# A minibinder for a DUF3052 domain-containing protein

The binder covers an exposed strand of its target, a DUF3052 domain-containing protein from Actinomycetota, along with neighbouring loops and helices. This surface offers backbone groups for hydrogen bonding, nonpolar patches and many lysines and arginines.

Target sequence: MTAGYSGTPLFKKLGVKAEHRLVLLHAPSGWEVPELPDGVRVLRRGMAGDVIVAFYKEHKALVKDAPKFTALAPGCALWIAWPRKAGGHVSDIAEQDLRDLLLPTGLVDVKVAALDDDWSGLKFLWRKGS

Starting binder, 67 residues: MEIIRLRFPNPSEDDGDDGLYAYHAEGAKSPEEAFESWKDYVNVEDMEEEDVRNVYLKLIEYFKYFA

A model of the two together, with the target as the first chain:
């Protein structure tokens, strides 16, 4: 049965394309992106991905990891995922917390989306030029 | 000197989690001016093509009320 999201597969929502490196940081056990395009490599550590999805349940952990996000390569995407409030989850992370933490570094939010029933995501890209 | 952030669409009209953000220079007088300032702020080649197109369409709608 198709999930209730407008028919867009998760890989497409995330921007994952053929031959990409997809890095999943702190992902829940068994969490995966279904229907990945041909040649996609899934990694579970590092910042050397074309698309990175980093999961956080607690604000403290997000703050602790934030300095490493500046290793994101130009042209690559960083998604920060946090517990989805509409999914009934309680979390000390709000969307604005991500923006407050990352905008000063030069990363800029461009897209917000439900990744599944349990996780919201906010996509960051490097601000152009300076 | 100042950048305005807009979110599309209104979060109260769907599940509240899906949206696009556009940034444009304060003082833009048209959707074209806003879109060009946004392209100078964020490298749109790093975005999905459908998302870029949707931002432009939403800027056109936004400036009907703002202008």
């Amino acid at each position: 049965m198709t999930a209730g999201y407008s028919g867009t597969p998760l890989f497409k929502k995330l921007g994952v394309k053929a031959e990409h490196r997809l890095v999943l940081l702190h992902a829940p056990s068994g969490w995966e992106v279904p229907e990945l395009p041909d040649g996609v490599r899934v990694l579970r550590r590092g910042m050397a991905g074309d698309v990175i999805v980093a999961f956080y349940k607690e604000h403290k952990a997000l703050v602790k990891d934030a300095p490493k996000f500046t290793a994101l390569a130009p042209g690559c995407a960083l998604w920060i995922a946090w517990p989805r409030k509409a999914g009934g989850h309680v979390s000390d992370i709000a969307e604005q917390d991500l923006r407050d933490l990352l905008l000063p570094t030069g990363l800029v939010d461009v897209k917000v989306a439900a990744l599944d029933d349990d996780w919201s995501g906010l996509k960051f890209l490097w601000r152009k030029g300076s | 000197m100042e950048i305005i952030r807009l979110r599309f669409p209104n979060p109260s009209e769907d599940d509240g989690d899906d949206g696009l953000y556009a940034y444009h220079a304060e003082g833009a007088k048209s959707p074209e001016e806003a879109f060009e300032s946004w392209k100078d702020y964020v490298n749109v080649e790093d975005m999905e093509e459908e998302d870029v197109r949707n931002v432009y369409l939403k800027l056109i709608e936004y400036f009907k009320y703002f202008a």

The binder's second strand pairs with the target strand running from Val108 to Ala114. All structures and binding effects here come from computation, not experiment. Each candidate is made from the running best, initially the starting binder, and compared with it. Mutations are always in the binder.

## 1. Positions 23 and 40

Binder Tyr23 lies against target Val108 and Asp109 and hydrogen-bonds to the latter, while binder Asp40 grazes target Lys128. What follows from changing tyrosine 23 to glutamine and aspartate 40 to serine?

Result: A large predicted loss, with no reliable placement of the binder. Removing the ring may cost packing along the target strand, but the two mutations cannot be judged separately.

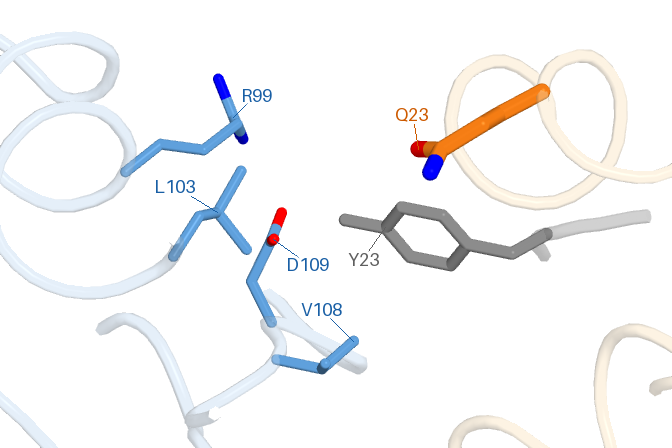
Tyrosine 23 to glutamine, overlaid on the earlier pose, with the old side chain gray, the new one orange and target Arg99, Leu103, Val108 and Asp109 blue. Each close-up shows one of several predicted models, with close polar atoms joined by dashes; the text counts only contacts that most of the models share.

## 2. Position 21

On the pairing strand, binder Tyr21 contacts target Asp109 through Val112 and Leu122. It hydrogen-bonds to target Glu95 and, backbone to backbone, to Val110. How does tyrosine 21 to phenylalanine fare?

Result: It is predicted to weaken binding greatly, and no dependable complex emerges. Phenylalanine lacks only the hydroxyl, which suggests that the bond to target Glu95 matters.

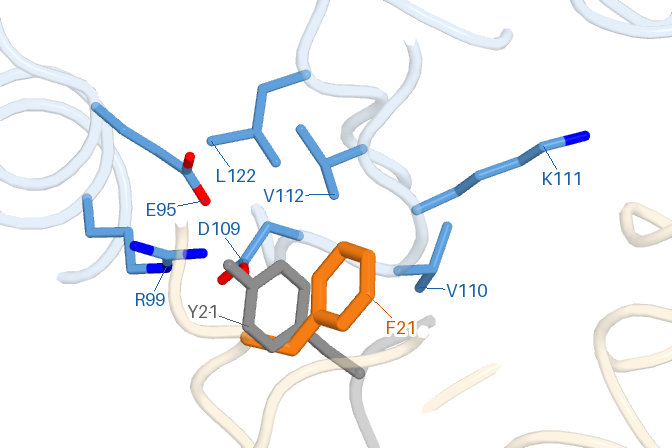
Tyrosine 21 to phenylalanine, near target Glu95, Val110 and Leu122.

## 3. Positions 19 and 48

Binder Gly19 pairs with the backbone of target Val112, and binder Glu48, in a loop, rests against target Gly15. What if we change glycine 19 to isoleucine and glutamate 48 to tyrosine?

Result: The pair is expected to hurt badly, leaving the binder's position uncertain. A branched side chain might crowd the paired strands, or losing an acid near target lysines might reduce attraction. Either could be responsible.

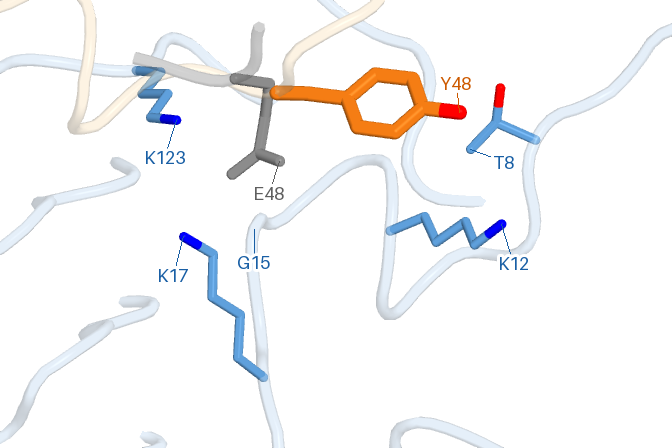
Glutamate 48 to tyrosine, near target Lys12, Gly15, Lys17 and Lys123.

## 4. Positions 17 and 21

Binder loop residue Asp17 forms a salt bridge with target Arg84 and touches Ala114, while binder Tyr21 bonds to target Glu95. What comes of aspartate 17 to leucine with tyrosine 21 to phenylalanine?

Result: This is predicted to be highly deleterious, and the complex cannot be modelled reliably. Phenylalanine alone does as much in candidate 2, so little can be inferred about the leucine.

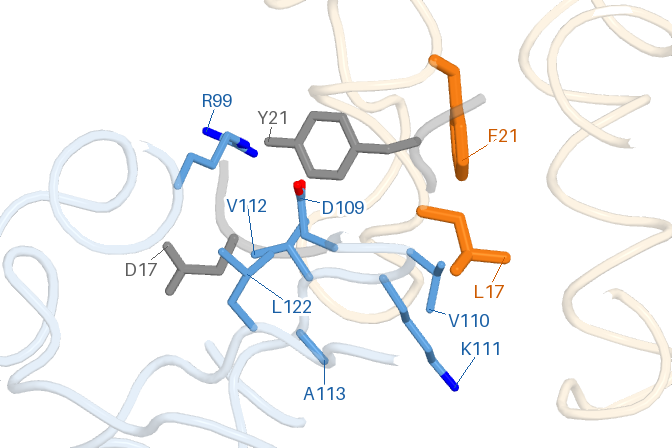
Aspartate 17 to leucine and tyrosine 21 to phenylalanine, with target Asp109 through Ala113.

## 5. Position 21

The ring of binder Tyr21 lies across the target strand, its hydroxyl reaching target Glu95. What is the effect of tyrosine 21 to isoleucine?

Result: Binding is predicted to weaken sharply, with no trustworthy bound arrangement. Isoleucine generally suits strands, but it probably cannot replace tyrosine's reach and polar tip.

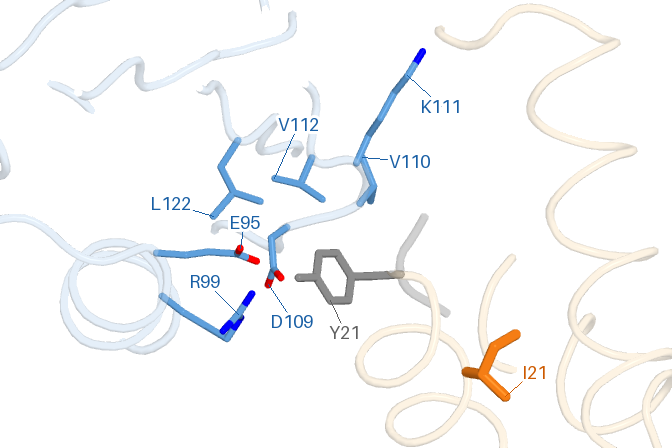
Tyrosine 21 to isoleucine, overlaid on the earlier pose near target Glu95, Val110 and Leu122.

## 6. Position 20

Binder Leu20, on the pairing strand, leans against target Lys111. How does leucine 20 to glutamine compare?

Result: It is predicted to be severely damaging, and its contacts cannot be assigned. Lysine has a long hydrocarbon stem beneath its charge, which leucine plausibly covers better than a polar amide does.

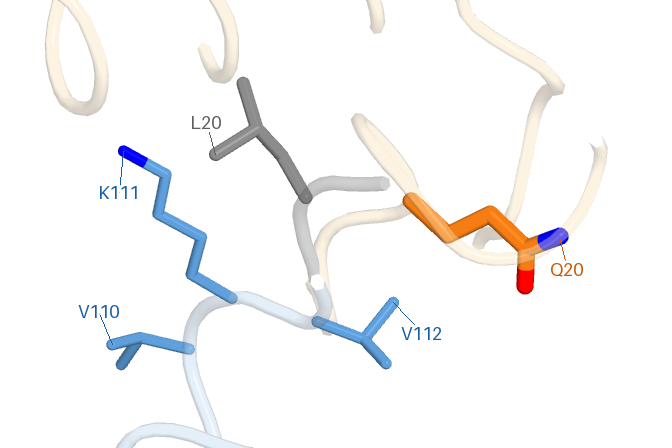
Leucine 20 to glutamine, overlaid on the earlier pose beside target Val110, Lys111 and Val112.

## 7. Position 21

Binder Tyr21 combines aromatic packing against the target strand and Leu122 with a bond to target Glu95. What happens with tyrosine 21 to tryptophan?

Result: The predicted loss is large, and the binder finds no convincing position. Tryptophan can donate a hydrogen bond, but its wider ring system and differently placed donor probably fit this site poorly.

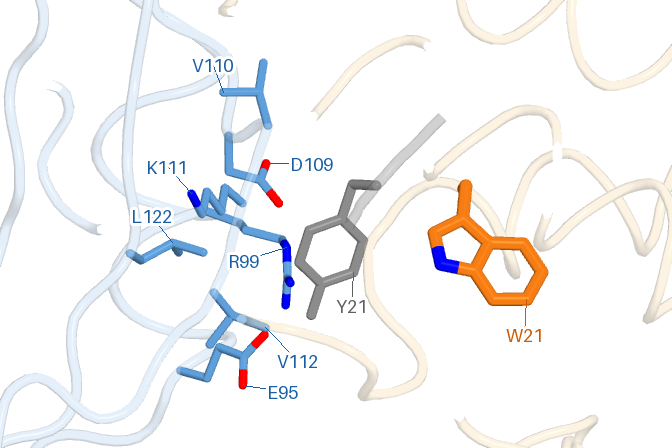
Tyrosine 21 to tryptophan, near target Glu95, Arg99 and Leu122.

## 8. Position 13

Binder Glu13 sits in an acidic loop and has no lasting contact with the target. What does glutamate 13 to serine do?

Result: It is predicted to strengthen binding and becomes the running best. Ser13 makes no lasting contact either, and binder Asp17 stops touching target Ala114, so the contacts do not explain the gain. A change in the loop's preferred shape is one possibility.

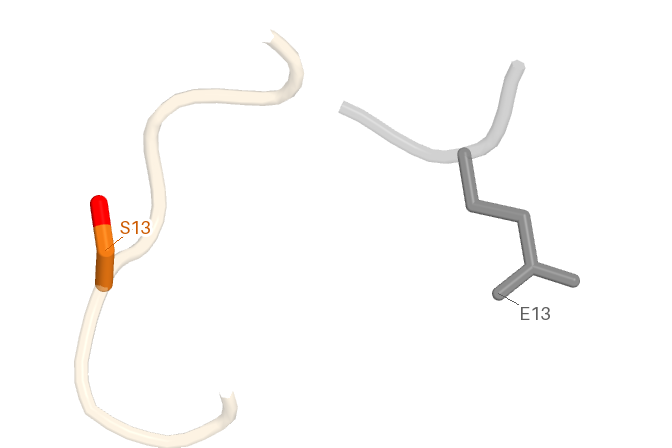
Glutamate 13 to serine, with the binders superimposed and no target residue near enough to draw.

## 9. Position 20

Binder Leu20 still rests against target Lys111. What should we expect from leucine 20 to valine?

Result: A large predicted loss. Val20 only brushes target Val110 and Lys111, although binder Tyr23 gains a bond to the target Asp109 backbone and binder Val42 now meets target Val110. Together with the glutamine variant, this suggests that position 20 needs both nonpolar character and length.

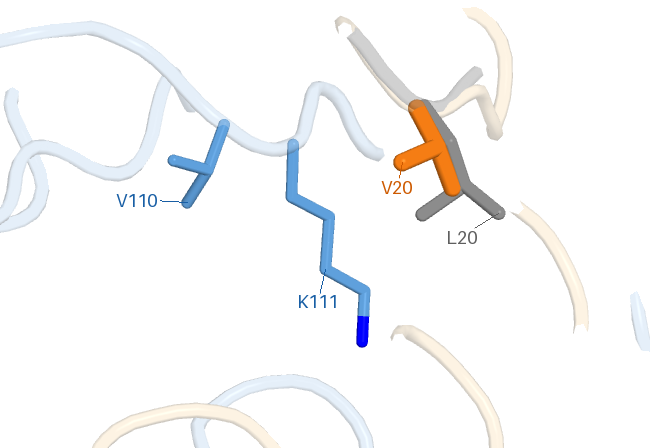
Leucine 20 to valine, beside target Val110 and Lys111.

## 10. Position 19

Binder Gly19 holds target Val112 through a backbone hydrogen bond. How does glycine 19 to histidine fare?

Result: It is predicted to be neutral, so glycine stays. His19 keeps the bond and adds packing against target Val112. Binder Arg5 and Tyr23 gain polar contacts with target Asp109, but packing is lost between binder Tyr21 and target Leu122, and between binder Tyr23 and target Asp109. These changes may cancel out.

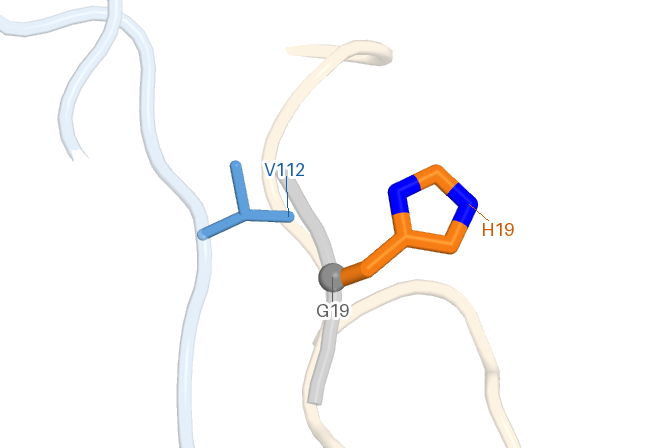
Glycine 19 to histidine, beside target Val112.

## 11. Positions 18 and 39

Binder strand residue Asp18 forms a salt bridge with target Lys13, touches Ala113 and bonds to the Ala114 backbone. In the binder's first helix, the Lys39 backbone bonds to target Lys128. What about aspartate 18 to leucine with lysine 39 to glycine?

Result: They are expected to hurt greatly, and no reliable complex forms in the model. Leucine cannot make aspartate's polar contacts, and glycine may loosen the helix, but neither effect is isolated.

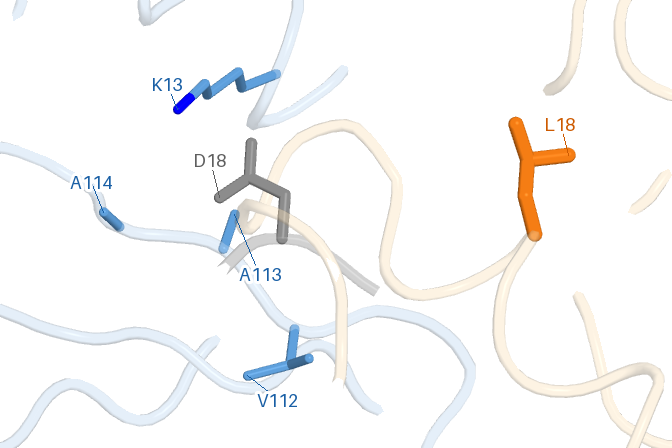
Aspartate 18 to leucine, overlaid on the earlier pose near target Lys13, Ala113 and Ala114.

## 12. Positions 15 and 26

In the running best, loop residue Asp15 forms a salt bridge with target Arg84, while Glu26, in another binder loop, has no persistent target contact. What follows from aspartate 15 to glutamate and glutamate 26 to alanine?

Result: The pair is predicted to be beneficial, and both are carried forward. Glu15 keeps the salt bridge and also reaches target Ala114. Its extra length may help, though the gain could equally come from Ala26, which makes no regular contact.

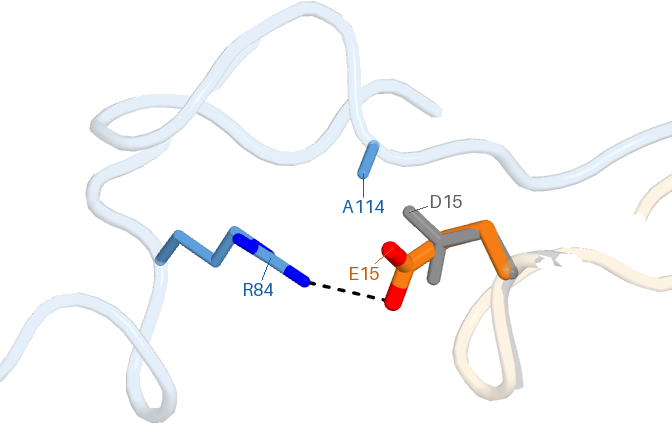
Aspartate 15 to glutamate, with target Arg84 and Ala114.

## 13. Position 40

Binder Asp40, in the first helix, only skims target Lys128. What is the effect of aspartate 40 to glutamine?

Result: It is predicted to be tolerated, without improving on the running best. Gln40 has the same marginal contact, which suggests that the charge here contributes little.

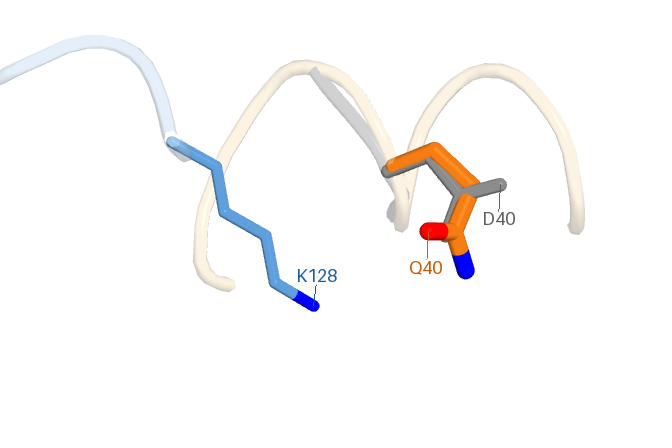
Aspartate 40 to glutamine, near target Lys128.

## 14. Position 19

Binder Gly19 meets target Val112 backbone to backbone. What happens with glycine 19 to phenylalanine?

Result: It is predicted to weaken binding severely, leaving the bound geometry unresolved. Size alone is an unlikely explanation, since histidine is tolerated. The somewhat larger, wholly nonpolar ring may be harder to accommodate.

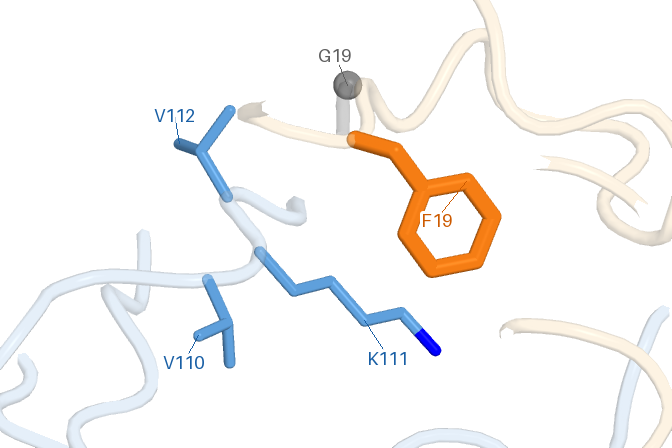
Glycine 19 to phenylalanine, beside target Val110, Lys111 and Val112.

## 15. Position 15

Binder Glu15 pairs its charge with target Arg84 and touches Ala114. How does glutamate 15 to asparagine compare?

Result: Predicted binding is about unchanged, and glutamate stays. Asn15 merely grazes target Tyr5, Arg84 and Ala114. The salt bridge therefore seems dispensable, another reason not to credit Glu15 alone for candidate 12.

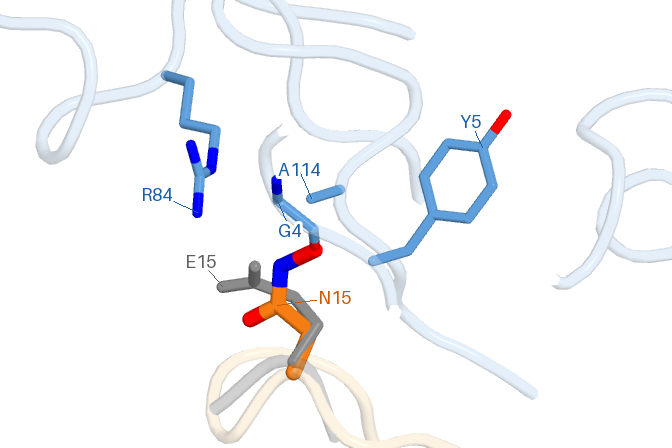
Glutamate 15 to asparagine, near target Tyr5, Arg84 and Ala114.

## 16. Positions 14 and 21

Binder loop residue Asp14 lightly touches target Ser6. Binder Tyr21 lies against the target strand and now bonds to target Arg99 as well as Glu95. What comes of aspartate 14 to phenylalanine with tyrosine 21 to threonine?

Result: A steep predicted loss, with no credible placement. Threonine's hydroxyl probably falls short of target Glu95, in keeping with the earlier changes here, although Phe14 may also contribute.

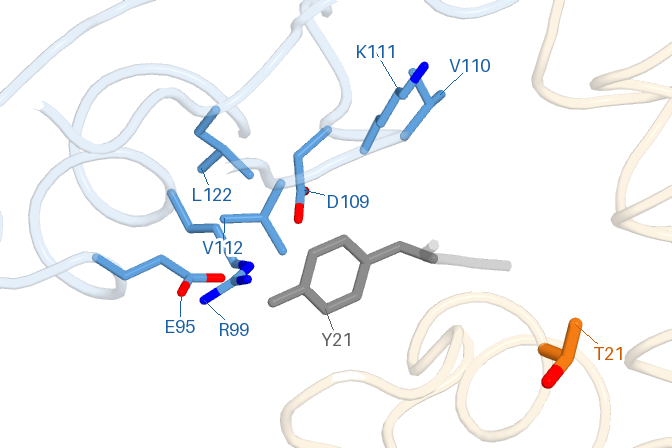
Tyrosine 21 to threonine, overlaid on the earlier pose near target Glu95, Arg99 and Val110.

## 17. Position 38

Binder Trp38 belongs to the first helix and makes no sustained target contact. What does tryptophan 38 to phenylalanine do?

Result: It is predicted to be advantageous and joins the running best. Phe38 also lacks sustained contact. Binder Tyr23 gains a bond to the target Asp109 backbone, while binder Tyr21 loses its bond to target Arg99. This exchange does not clearly explain the gain, which may arise from packing within the binder.

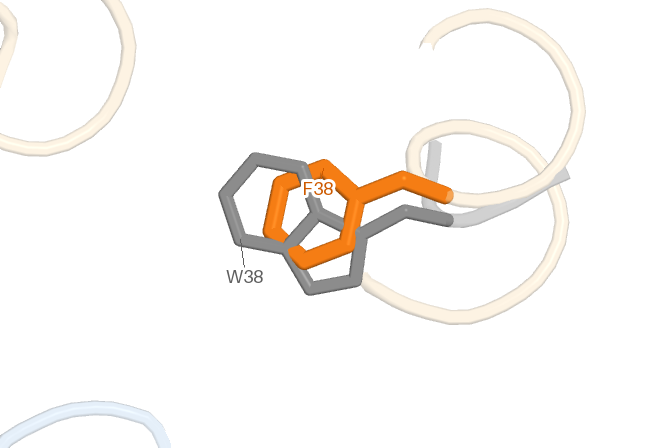
Tryptophan 38 to phenylalanine, with no target residue near enough to draw.

## 18. Position 21

Binder Tyr21 retains its bond to target Glu95 and its packing against the target strand and Leu122. How does tyrosine 21 to leucine fare?

Result: It is predicted to be very damaging, and the binder cannot be placed with confidence. Nonpolar bulk apparently cannot stand in for a flat ring ending in a hydroxyl.

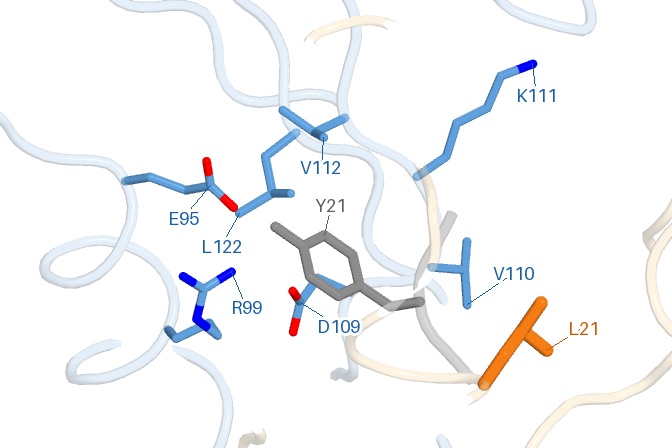
Tyrosine 21 to leucine, overlaid on the earlier pose near target Glu95, Val112 and Leu122.

## 19. Position 48

Binder Glu48 sits in a loop against target Gly15. What follows from glutamate 48 to aspartate?

Result: The mutation is predicted to be neutral and is not kept. Asp48 trades that contact for salt bridges with target Lys111 and Lys123. Surface ion pairs compete with water, which may explain why they bring no net gain.

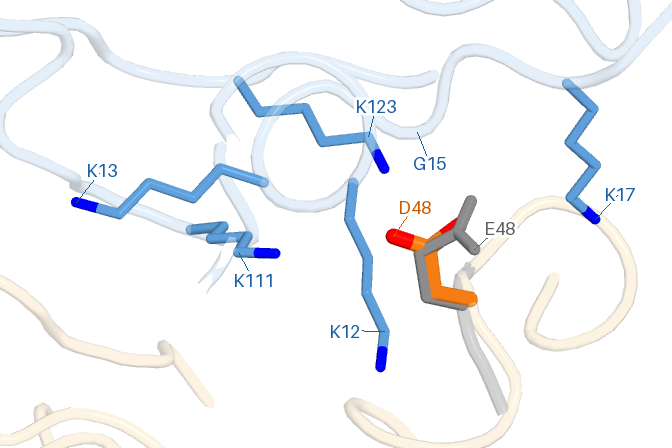
Glutamate 48 to aspartate, near target Gly15, Lys111 and Lys123.

## What the predictions favor

The overall best is candidate 17, a large predicted gain over the start. It carries glutamate 13 to serine, aspartate 15 to glutamate, glutamate 26 to alanine and tryptophan 38 to phenylalanine.

Final sequence: MEIIRLRFPNPSSDEGDDGLYAYHAAGAKSPEEAFESFKDYVNVEDMEEEDVRNVYLKLIEYFKYFA

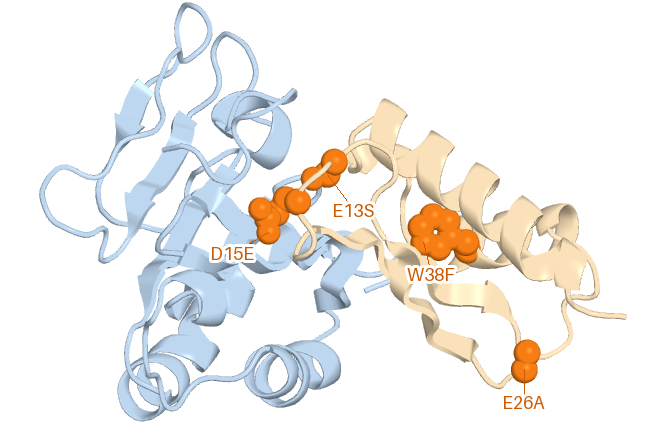
The final complex, with the target pale blue, the binder pale orange and side chains that differ from the start as orange spheres.

The predictions favor a binder strand paired with target Val110 and Val112. Its clearest requirement is tyrosine at position 21, with the ring against the target strand and the hydroxyl at target Glu95. Binder position 20 favors leucine, nonpolar and long enough to cover target Lys111, and position 19 accepts glycine or histidine. Binder Asp18 and Tyr23 also look worth keeping, though each is changed only alongside another mutation.

Around this strand, binder acids meet target bases in the model: Glu15 and Asp17 with Arg84, Asp18 with Lys13, and Asp51 with Lys111. Yet binder positions 15, 40 and 48 tolerate similar polar residues, and extra salt bridges need not improve predicted binding. Away from direct contact, serine is favored at 13 and phenylalanine at 38.

The predictions argue against replacing binder Tyr21, even with another aromatic residue, against a shorter or polar side chain at 20, and against phenylalanine at 19.